Biochemist: The target is the archaeal small ribosomal subunit protein uS8: MLTDPIADTLSNMKNQERAGNLSCVVRPASKVIGNILKIFKDYGYLETFEFIQDGKGGNFNIRLSGKLNDCGVIRPRYPTSKLSFEKFEKRFLPASGFGVLVVSTSQGIMSHDDAKSRGIGGRLLCYAY

The starting nanobody, numbered sequentially along its chain, is: EVQLVESGGGLVQPGGSLRLSCTASGMISSKYVMGWYRQAPGNQRELAATITSDGETKYADSVKGRFTISRDKNTVYLQMNSLKPEDTAVYYCHLLEKVEGPQTDSYWGQGTQVTVSS

Here is the predicted structure of the unmutated complex.
Amino acid sequence: MLTDPIADTLSNMKNQERAGNLSCVVRPASKVIGNILKIFKDYGYLETFEFIQDGKGGNFNIRLSGKLNDCGVIRPRYPTSKLSFEKFEKRFLPASGFGVLVVSTSQGIMSHDDAKSRGIGGRLLCYAY
Amino acid sequence: EVQLVESGGGLVQPGGSLRLSCTASGMISSKYVMGWYRQAPGNQRELAATITSDGETKYADSVKGRFTISRDKNTVYLQMNSLKPEDTAVYYCHLLEKVEGPQTDSYWGQGTQVTVSS
């Protein structure tokens, strides 16, 4: 929808990466988007990002790494258990162990790798590779 | 630095066959996934088939049963049978390799045209 900030952010990042641009500005900022960006940074899909106060909801200034091949929201936000991540990895990623699924869990937003290591499940938000 | 060398595209009639190949030159890690993405005019690039260093395969639903991916060391082959006009696209060889922790390096070939028409 027009008011899905996560989808808009990921689409913008993908488009800028494919255009060969070095940076991307996304708005509005949010804690959910910030947590997703931190995970992407940890996986190397962006170099860094910075929150910029703009007198409204803020924005993120993102430095792209050139390593983001694809990303997108997962619809619906499938529930997953600690034992069921592999089927979603095979569905949304090129192969298990390559890329990331971002999961909203009772312990916060984290990568599927982190959720597996903690032995918890959650709901899938998005993917990247 | 890894480089990908593609070959095998061309023009073929519906129902025909083509075999694509892609060789990765340079140093690659022991953990990787390699394969083919395709892009038709006006569309976004989409996965067609991939194979891992361990031999696990993945296919798009639109090509299952018609395409077969295989690997011999650093070379992957895509056998494309029962080709349809909707298979017309530029096919890009793609390599993802593990480098450190969760991070990967990504390499793309130059692309090869596959055209299926009468």
């Amino acid at each position: 929808m027009l008011t899905d900030p996560i989808a808009d952010t990921l689409s913008n990042m993908k488009n800028q990466e494919r255009a060969g641009n070095l940076s991307c500005v996304v708005r509005p900022a949010s804690k959910v988007i910030g947590n997703i960006l931190k995970i992407f940074k940890d996986y190397g899909y962006l170099e860094t990002f910075e929150f910029i106060q703009d007198g409204k909801g803020g924005n993120f200034n993102i430095r792209l790494s050139g390593k983001l091949n694809d990303c997108g929201v997962i619809r619906p936000r499938y529930p997953t258990s600690k034992l069921s991540f592999e089927k979603f990895e095979k569905r949304f990623l090129p192969a298990s162990g390559f890329g990331v699924l971002v999961v909203s869990t009772s312990q916060g937003i984290m990568s599927h790798d982190d959720a597996k290591s903690r032995g918890i499940g959650g709901r899938l938000l998005c993917y990247a590779y | 630095e890894v480089q990908l060398v593609e070959s095998g595209g061309g023009l073929v009639q519906p129902g025909g066959s083509l075999r694509l190949s892609c060789t990765a030159s340079g140093m690659i890690s022991s953990k990787y996934v390699m394969g083919w993405y395709r892009q038709a005019p006006g569309n976004q690039r989409e996965l067609a088939a991939t194979i891992t260093s361990d031999g696990e395969t993945k296919y798009a639903d639109s090509v299952k049963g018609r395409f077969t991916i295989s690997r011999d060391k650093n070379t992957v082959y895509l056998q494309m049978n029962s080709l349809k006009p909707e298979d017309t696209a530029v096919y890009y060889c793609h390599l993802l390799e593990k480098v450190e922790g969760p991070q990967t390096d990504s390499y793309w070939g130059q692309g090869t045209q596959v055209t299926v028409s009468s």

Structural biologist: All the structures and binding effects we discuss are computed predictions, not measurements.

Biochemist: In the binder's CDR1, Val33 rests against target Ala95 and Phe98. How does Val33Ile affect recognition?

Structural biologist: Predicted recognition suffers badly, and the mutant has no reliable placement on the target. Isoleucine adds just one methylene, so the fit against this target loop is probably too snug for extra bulk.

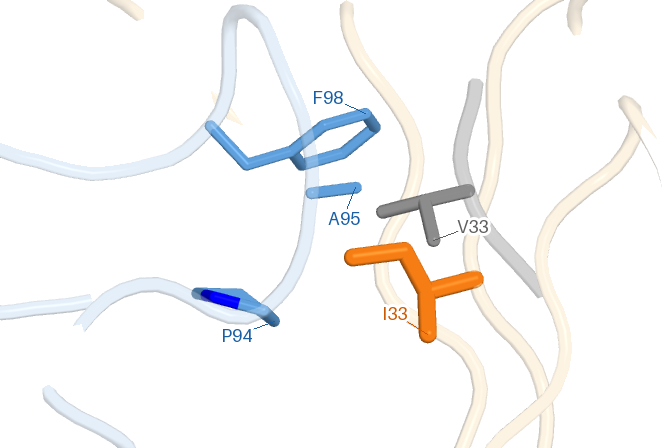
Val33Ile beside target Pro94, Ala95 and Phe98, with the old side chain gray, the new one orange and target residues blue. The close-ups each come from a single predicted structure, whose polar contacts are dashed; the text counts only contacts that most of the models share.

Biochemist: Glu56 in CDR2 grazes target Lys90, and Thr104 in CDR3 grazes target Tyr45, Lys67 and Phe98. What is the expected outcome of Glu56Asp with Thr104Ile?

Structural biologist: Probably diminished binding, with an uncertain pose. One edit shortens an acid and the other removes a hydroxyl, but such faint contacts don't explain the loss.

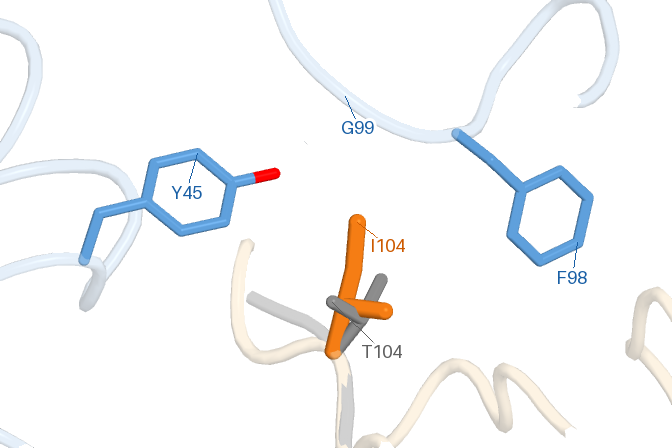
Thr104Ile, overlaid on the earlier pose, near target Tyr45, Phe98 and Gly99.

Biochemist: Lys31 in CDR1 brushes target Phe98, while Leu96 in CDR3 packs against target Pro94 and Phe98. Is Lys31Ile plus Leu96Val bad news?

Structural biologist: Yes, very bad news for predicted binding, and no dependable complex emerges. Valine may be too short to reach those rings, though Lys31Ile could contribute.

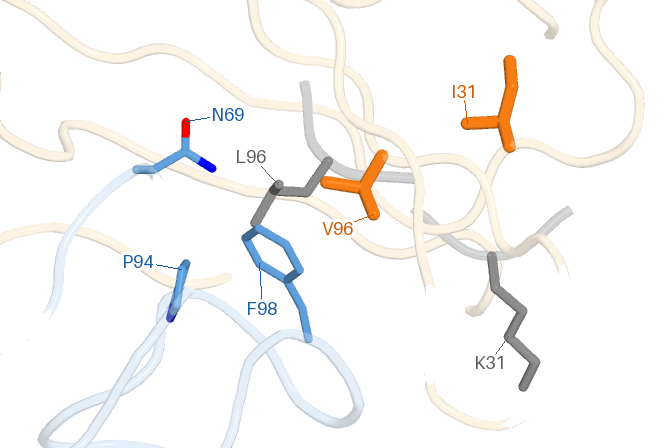
Leu96Val and Lys31Ile with target Asn69, Pro94 and Phe98.

Biochemist: Gln103 in CDR3 lies against target Tyr43 and Gly44. Does Gln103Gly enhance binding?

Structural biologist: No, predicted binding is greatly diminished and the docking is doubtful. Glycine removes the side chain and frees the backbone, which may make CDR3 costlier to hold in shape.

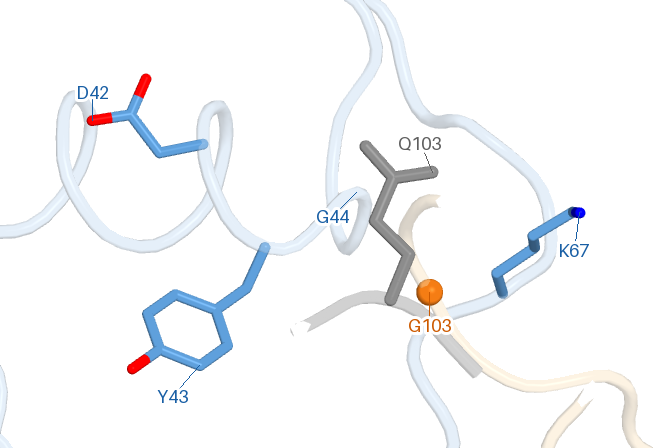
Gln103Gly beside target Asp42, Tyr43, Gly44 and Lys67.

Biochemist: Tyr32 in CDR1 skims target Phe98. In CDR3, His94 skims target Asn69 and Ser106 hydrogen-bonds to it. Do Tyr32Val, His94Gln and Ser106Thr leave binding better or worse than the running best?

Structural biologist: Far worse, by prediction, with no trustworthy pose. Threonine keeps the hydroxyl, but its added methyl might crowd the site. Either other edit could also be responsible.

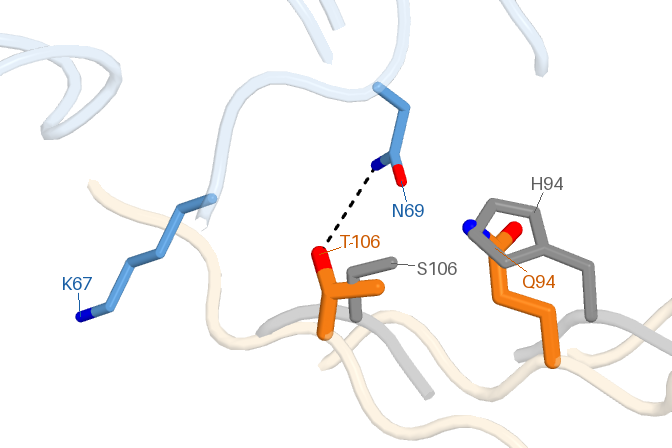
Ser106Thr and His94Gln near target Lys67 and Asn69.

Biochemist: Thr52 in CDR2 lightly meets target Ala95, Leu96 covers target Pro94 and Phe98, and Asp105 in CDR3 forms a salt bridge with target Lys67. How do Thr52Asn, Leu96Asn and Asp105Gln affect recognition?

Structural biologist: Recognition is predicted to suffer, and the binder's position becomes unclear. Neutral glutamine cannot keep the salt bridge, and small, polar asparagine is a poor cover for rings. Both are plausible costs.

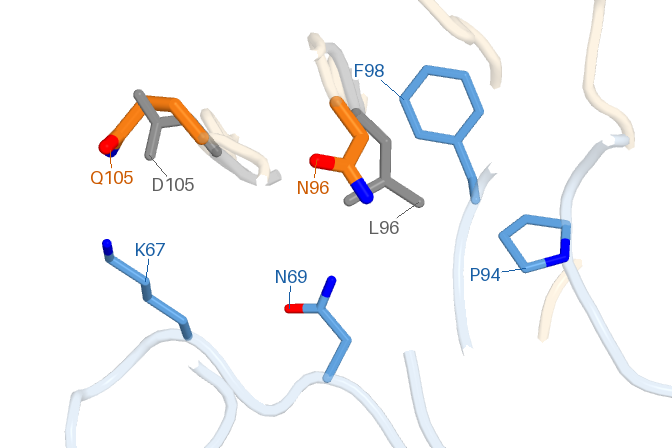
Leu96Asn and Asp105Gln with target Lys67, Asn69, Pro94 and Phe98.

Biochemist: Thr50 in CDR2 hydrogen-bonds to the backbone of target Pro94. Lys98 in CDR3 bonds to the backbone of target Gly97 and lies on target Phe98. What should we expect from Thr50Tyr with Lys98Asp?

Structural biologist: Probably much diminished binding, without a credible pose. Aspartate lacks lysine's long hydrocarbon stem and cannot donate to a backbone carbonyl, while tyrosine may be too large for threonine's place.

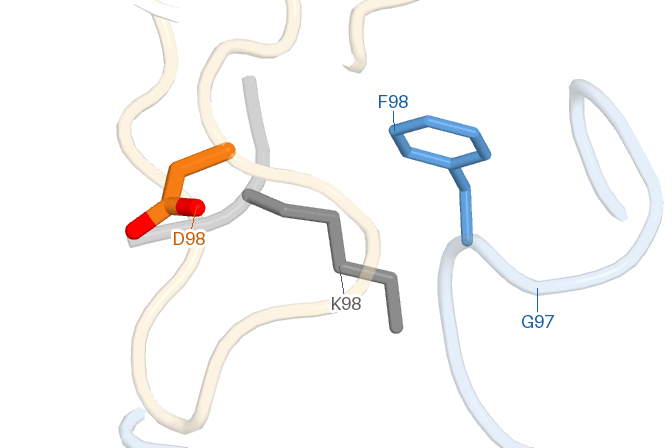
Lys98Asp, overlaid on the earlier pose, beside target Gly97 and Phe98.

Biochemist: Within CDR3, Glu100 has no steady contact, Gln103 rests on target Tyr43 and Gly44, and Thr104 grazes target Tyr45, Lys67 and Phe98. Are Glu100Arg, Gln103Leu and Thr104Glu bad news?

Structural biologist: No, they are good news in the prediction, and all three enter the running best. Glu104 makes a backbone-to-backbone hydrogen bond with target Tyr43, bonds to target Tyr45 and the Gly99 backbone, and packs against target Tyr43 and Phe98. Arg100 makes no lasting contact, and Leu103 only brushes the surface.

Elsewhere, binder Tyr37, Pro102 and Trp108 gain packing on target Tyr129, Asp42 and Asn69 respectively, while Leu96 leaves target Pro94. Glutamate's reach and hydrogen-bond acceptors seem the likeliest explanation, though the edits aren't separated.

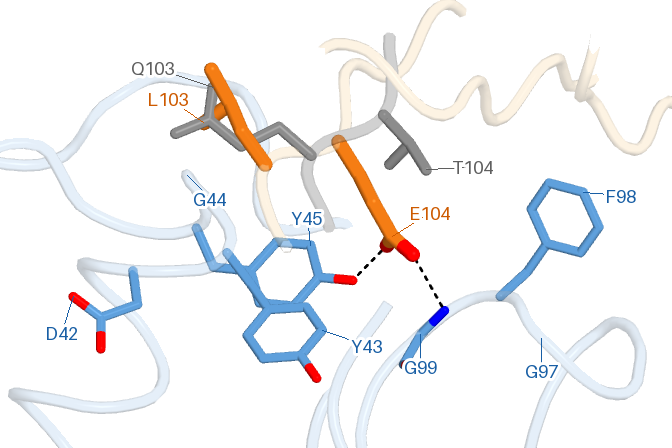
Thr104Glu and Gln103Leu with target Tyr43, Gly44, Tyr45, Phe98 and Gly99.

Biochemist: In CDR3, Pro102 now sits on target Asp42 and Tyr43, and Ser106 against target Lys67. Is binding enhanced by Pro102Met with Ser106His?

Structural biologist: No, it is predicted to fall steeply, with no convincing complex. Losing proline may loosen the loop, and histidine may not fit serine's space.

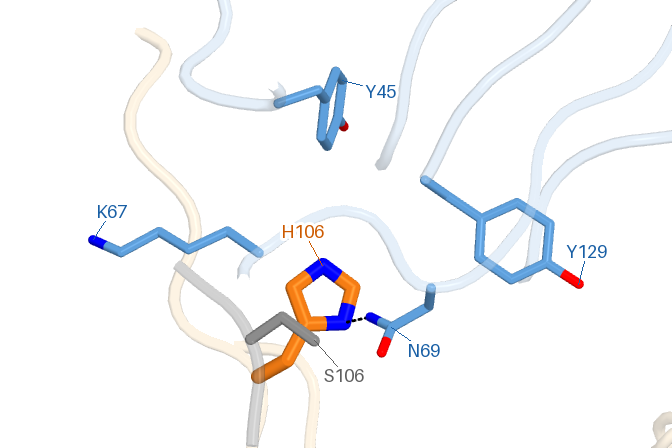
Ser106His among target Tyr45, Lys67, Asn69 and Tyr129.

Biochemist: Tyr32 and Thr52 skim target Phe98, Thr52 also skims target Ala95, and Leu96 packs on that same phenylalanine. Are Tyr32Arg, Thr52Ala and Leu96Ser better or worse than the running best?

Structural biologist: Much worse in the calculations, which cannot place the binder reliably. Serine would give up leucine's nonpolar contact with the ring, although all three edits alter its surroundings.

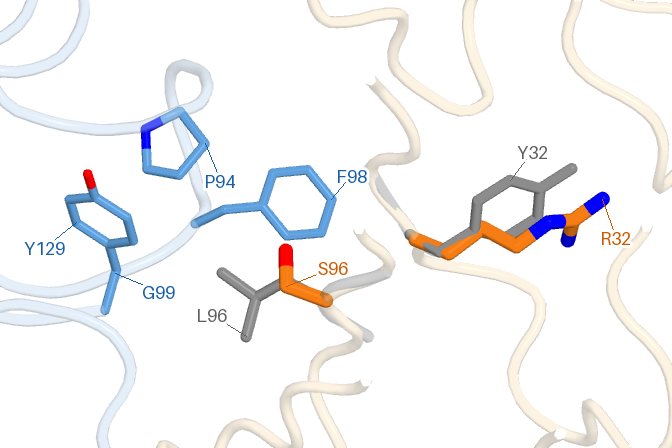
Leu96Ser and Tyr32Arg, overlaid on the earlier pose, near target Pro94, Phe98 and Tyr129.

Biochemist: Lys31 brushes target Phe98, Pro102 rests on target Asp42 and Tyr43, and Glu104 bonds to target Tyr43, Tyr45 and Gly99. What do Lys31Arg, Pro102Ala and Glu104Lys do to recognition?

Structural biologist: Predicted recognition suffers severely, and the pose is uncertain. Lysine's charged tip cannot accept hydrogen bonds as glutamate's does, and alanine gives up proline's rigidity. Either might unsettle CDR3.

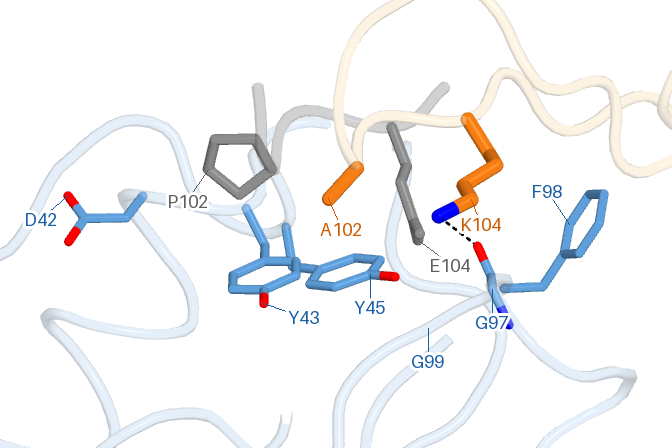
Glu104Lys and Pro102Ala with target Asp42, Tyr43, Tyr45 and Gly99.

Biochemist: Leu103 grazes target Asp42, Tyr43 and Gly44, next to that Glu104 network. What is the expected outcome of Leu103Arg with Glu104Gln?

Structural biologist: Probably far weaker binding. Gln104 bonds to the backbone of target Gly97 and Gly99 and still meets Phe98, but loses its hold on both target tyrosines. Binder Lys98 gains packing on target Gly97. Arg103 remains peripheral, now also brushing target Lys67. Those like charges and the lost tyrosine contacts may both hurt.

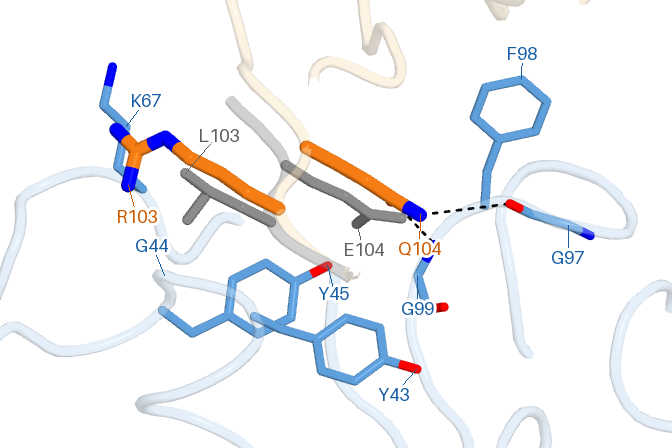
Glu104Gln and Leu103Arg with target Tyr43, Tyr45, Lys67, Gly97 and Gly99.

Biochemist: Tyr32 only skims target Phe98, and Glu97 in CDR3 has no persistent contact. Is Tyr32Asn with Glu97Met bad news?

Structural biologist: No, it is good news for predicted binding, and both edits join the running best. Asn32 still just skims the ring and Met97 makes no steady contact, so the contacts don't explain the gain. An effect on the binder's own loop shape is conceivable.

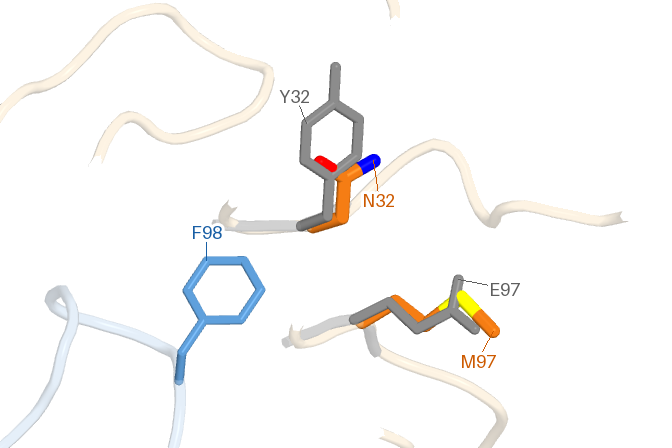
Tyr32Asn and Glu97Met with target Phe98.

Biochemist: His94 lightly touches target Asn69, while Lys98 bonds to the target's Gly97 backbone and lies along its Phe98. Do His94Gln and Lys98Gln enhance binding?

Structural biologist: No, predicted binding drops sharply, leaving no dependable pose. Glutamine can donate a hydrogen bond but lacks lysine's reach and charge. His94Gln also appeared in an earlier poor mutant, so it may share the blame.

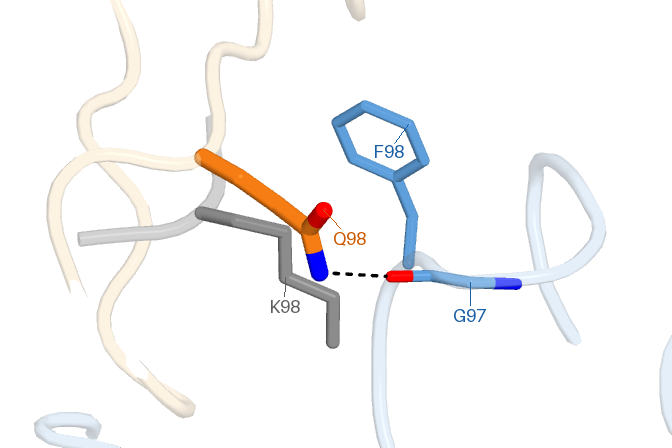
Lys98Gln beside target Gly97 and Phe98.

Biochemist: Leu96 packs on target Phe98, and Glu104 links target Tyr43, Tyr45 and Gly99. Does Leu96Arg with Glu104Gln bind better or worse than the running best?

Structural biologist: Worse, as modelled, despite plenty of contact. Arg96 hydrogen-bonds to target Tyr45 and packs on it, Phe98 and Tyr129. Gln104 keeps the hydrogen-bond partners and adds the target's Gly97 backbone, but stops packing on Tyr43. Binder Leu47 and Lys98 gain contact with target Pro94 and Gly97 respectively. Burying arginine's charge may be costly, or the site may prefer a carboxylate at 104, which would fit both glutamine mutants.

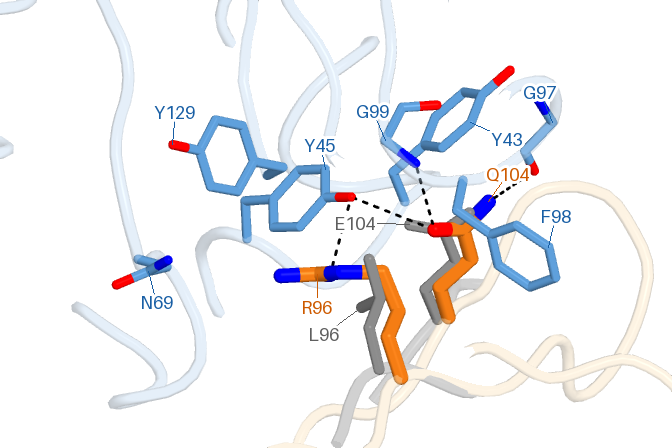
Glu104Gln and Leu96Arg with target Tyr43, Tyr45, Phe98 and Tyr129.

Biochemist: Leu103 grazes target Asp42 through Gly44, Glu104 holds its network, and Tyr107 in CDR3 brushes target Lys67. How do Leu103Val, Glu104Arg and Tyr107Trp affect recognition?

Structural biologist: Computed recognition suffers greatly, with no reliable docking. As with lysine, a positive group replaces the acceptor at 104. That is my main suspect, though it isn't isolated.

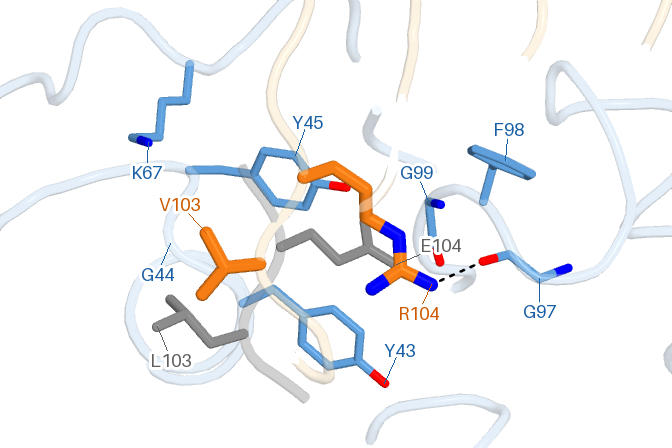
Glu104Arg and Leu103Val with target Tyr43, Tyr45, Lys67 and Gly99.

Biochemist: Tyr107 makes only that glancing contact with target Lys67. What do you expect from Tyr107Asp alone?

Structural biologist: Probably improved binding, and this mutant becomes the running best. Asp107 also merely brushes the lysine, without a salt bridge. Longer-range attraction between the opposite charges is a reasonable inference.

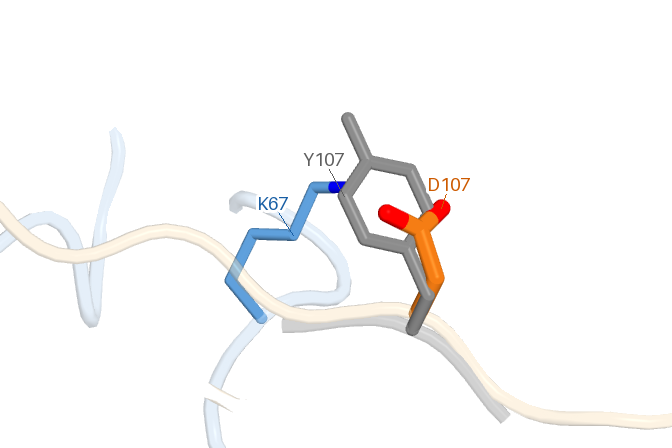
Tyr107Asp near target Lys67.

Biochemist: Asn32 skims target Phe98, and Ser106 now has a backbone hydrogen bond with target Lys67. Is Asn32Arg with Ser106Thr bad news?

Structural biologist: Yes, very bad news in the prediction, and the pose is unreliable. Threonine's branch may disturb a closely fitted backbone. However, arginine at 32 and threonine at 106 each appeared in an earlier poor mutant, so either could be responsible.

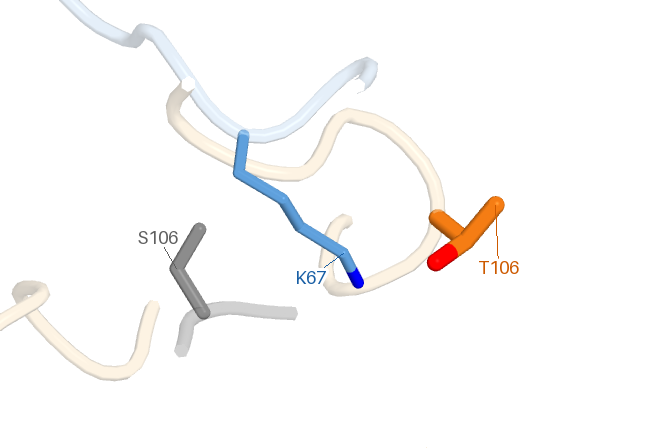
Ser106Thr, overlaid on the earlier pose, beside target Lys67.

Biochemist: Which design is best overall?

Structural biologist: The one carrying Tyr32Asn, Glu97Met, Glu100Arg, Gln103Leu, Thr104Glu and Tyr107Asp. It has a confidently modelled interface and is predicted to bind far better than the start: EVQLVESGGGLVQPGGSLRLSCTASGMISSKNVMGWYRQAPGNQRELAATITSDGETKYADSVKGRFTISRDKNTVYLQMNSLKPEDTAVYYCHLLMKVRGPLEDSDWGQGTQVTVSS

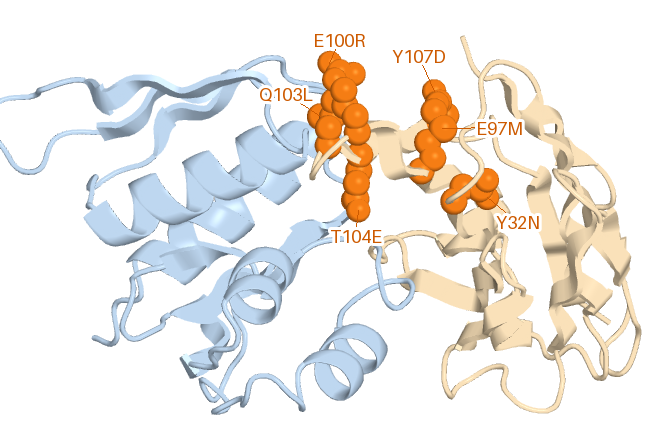
The final complex, with the target pale blue, the binder pale orange and side chains that differ from the start as orange spheres.

Biochemist: What does this target want from a binder?

Structural biologist: The predictions favor close nonpolar packing around target Phe98, supplied by binder Val33, Leu96 and the stems of Lys31 and Lys98. They also favor hydrogen bonds from binder Thr50, Lys58 and Lys98 to the target backbone between Lys90 and Gly97.

In CDR3, they favor Pro102 against target Asp42 and Tyr43, and glutamate at 104 tying together target Tyr43, Tyr45 and Gly99. Target Lys67 appears to suit an acidic neighborhood, with Asp105 forming the salt bridge, a small Ser106 beside it and Asp107 nearby. From the binder's framework, Tyr37 and Trp108 pack on target Tyr129 and Asn69, and Gln44 hydrogen-bonds to target Arg18.

The clearest things to avoid, each tried alone, are isoleucine's extra bulk at binder position 33 and glycine at 103. With less certainty, because the edits came in groups, the predictions disfavor shortening Leu96 or Lys98, replacing Pro102, enlarging Ser106, and putting a neutral or positive side chain in place of Glu104.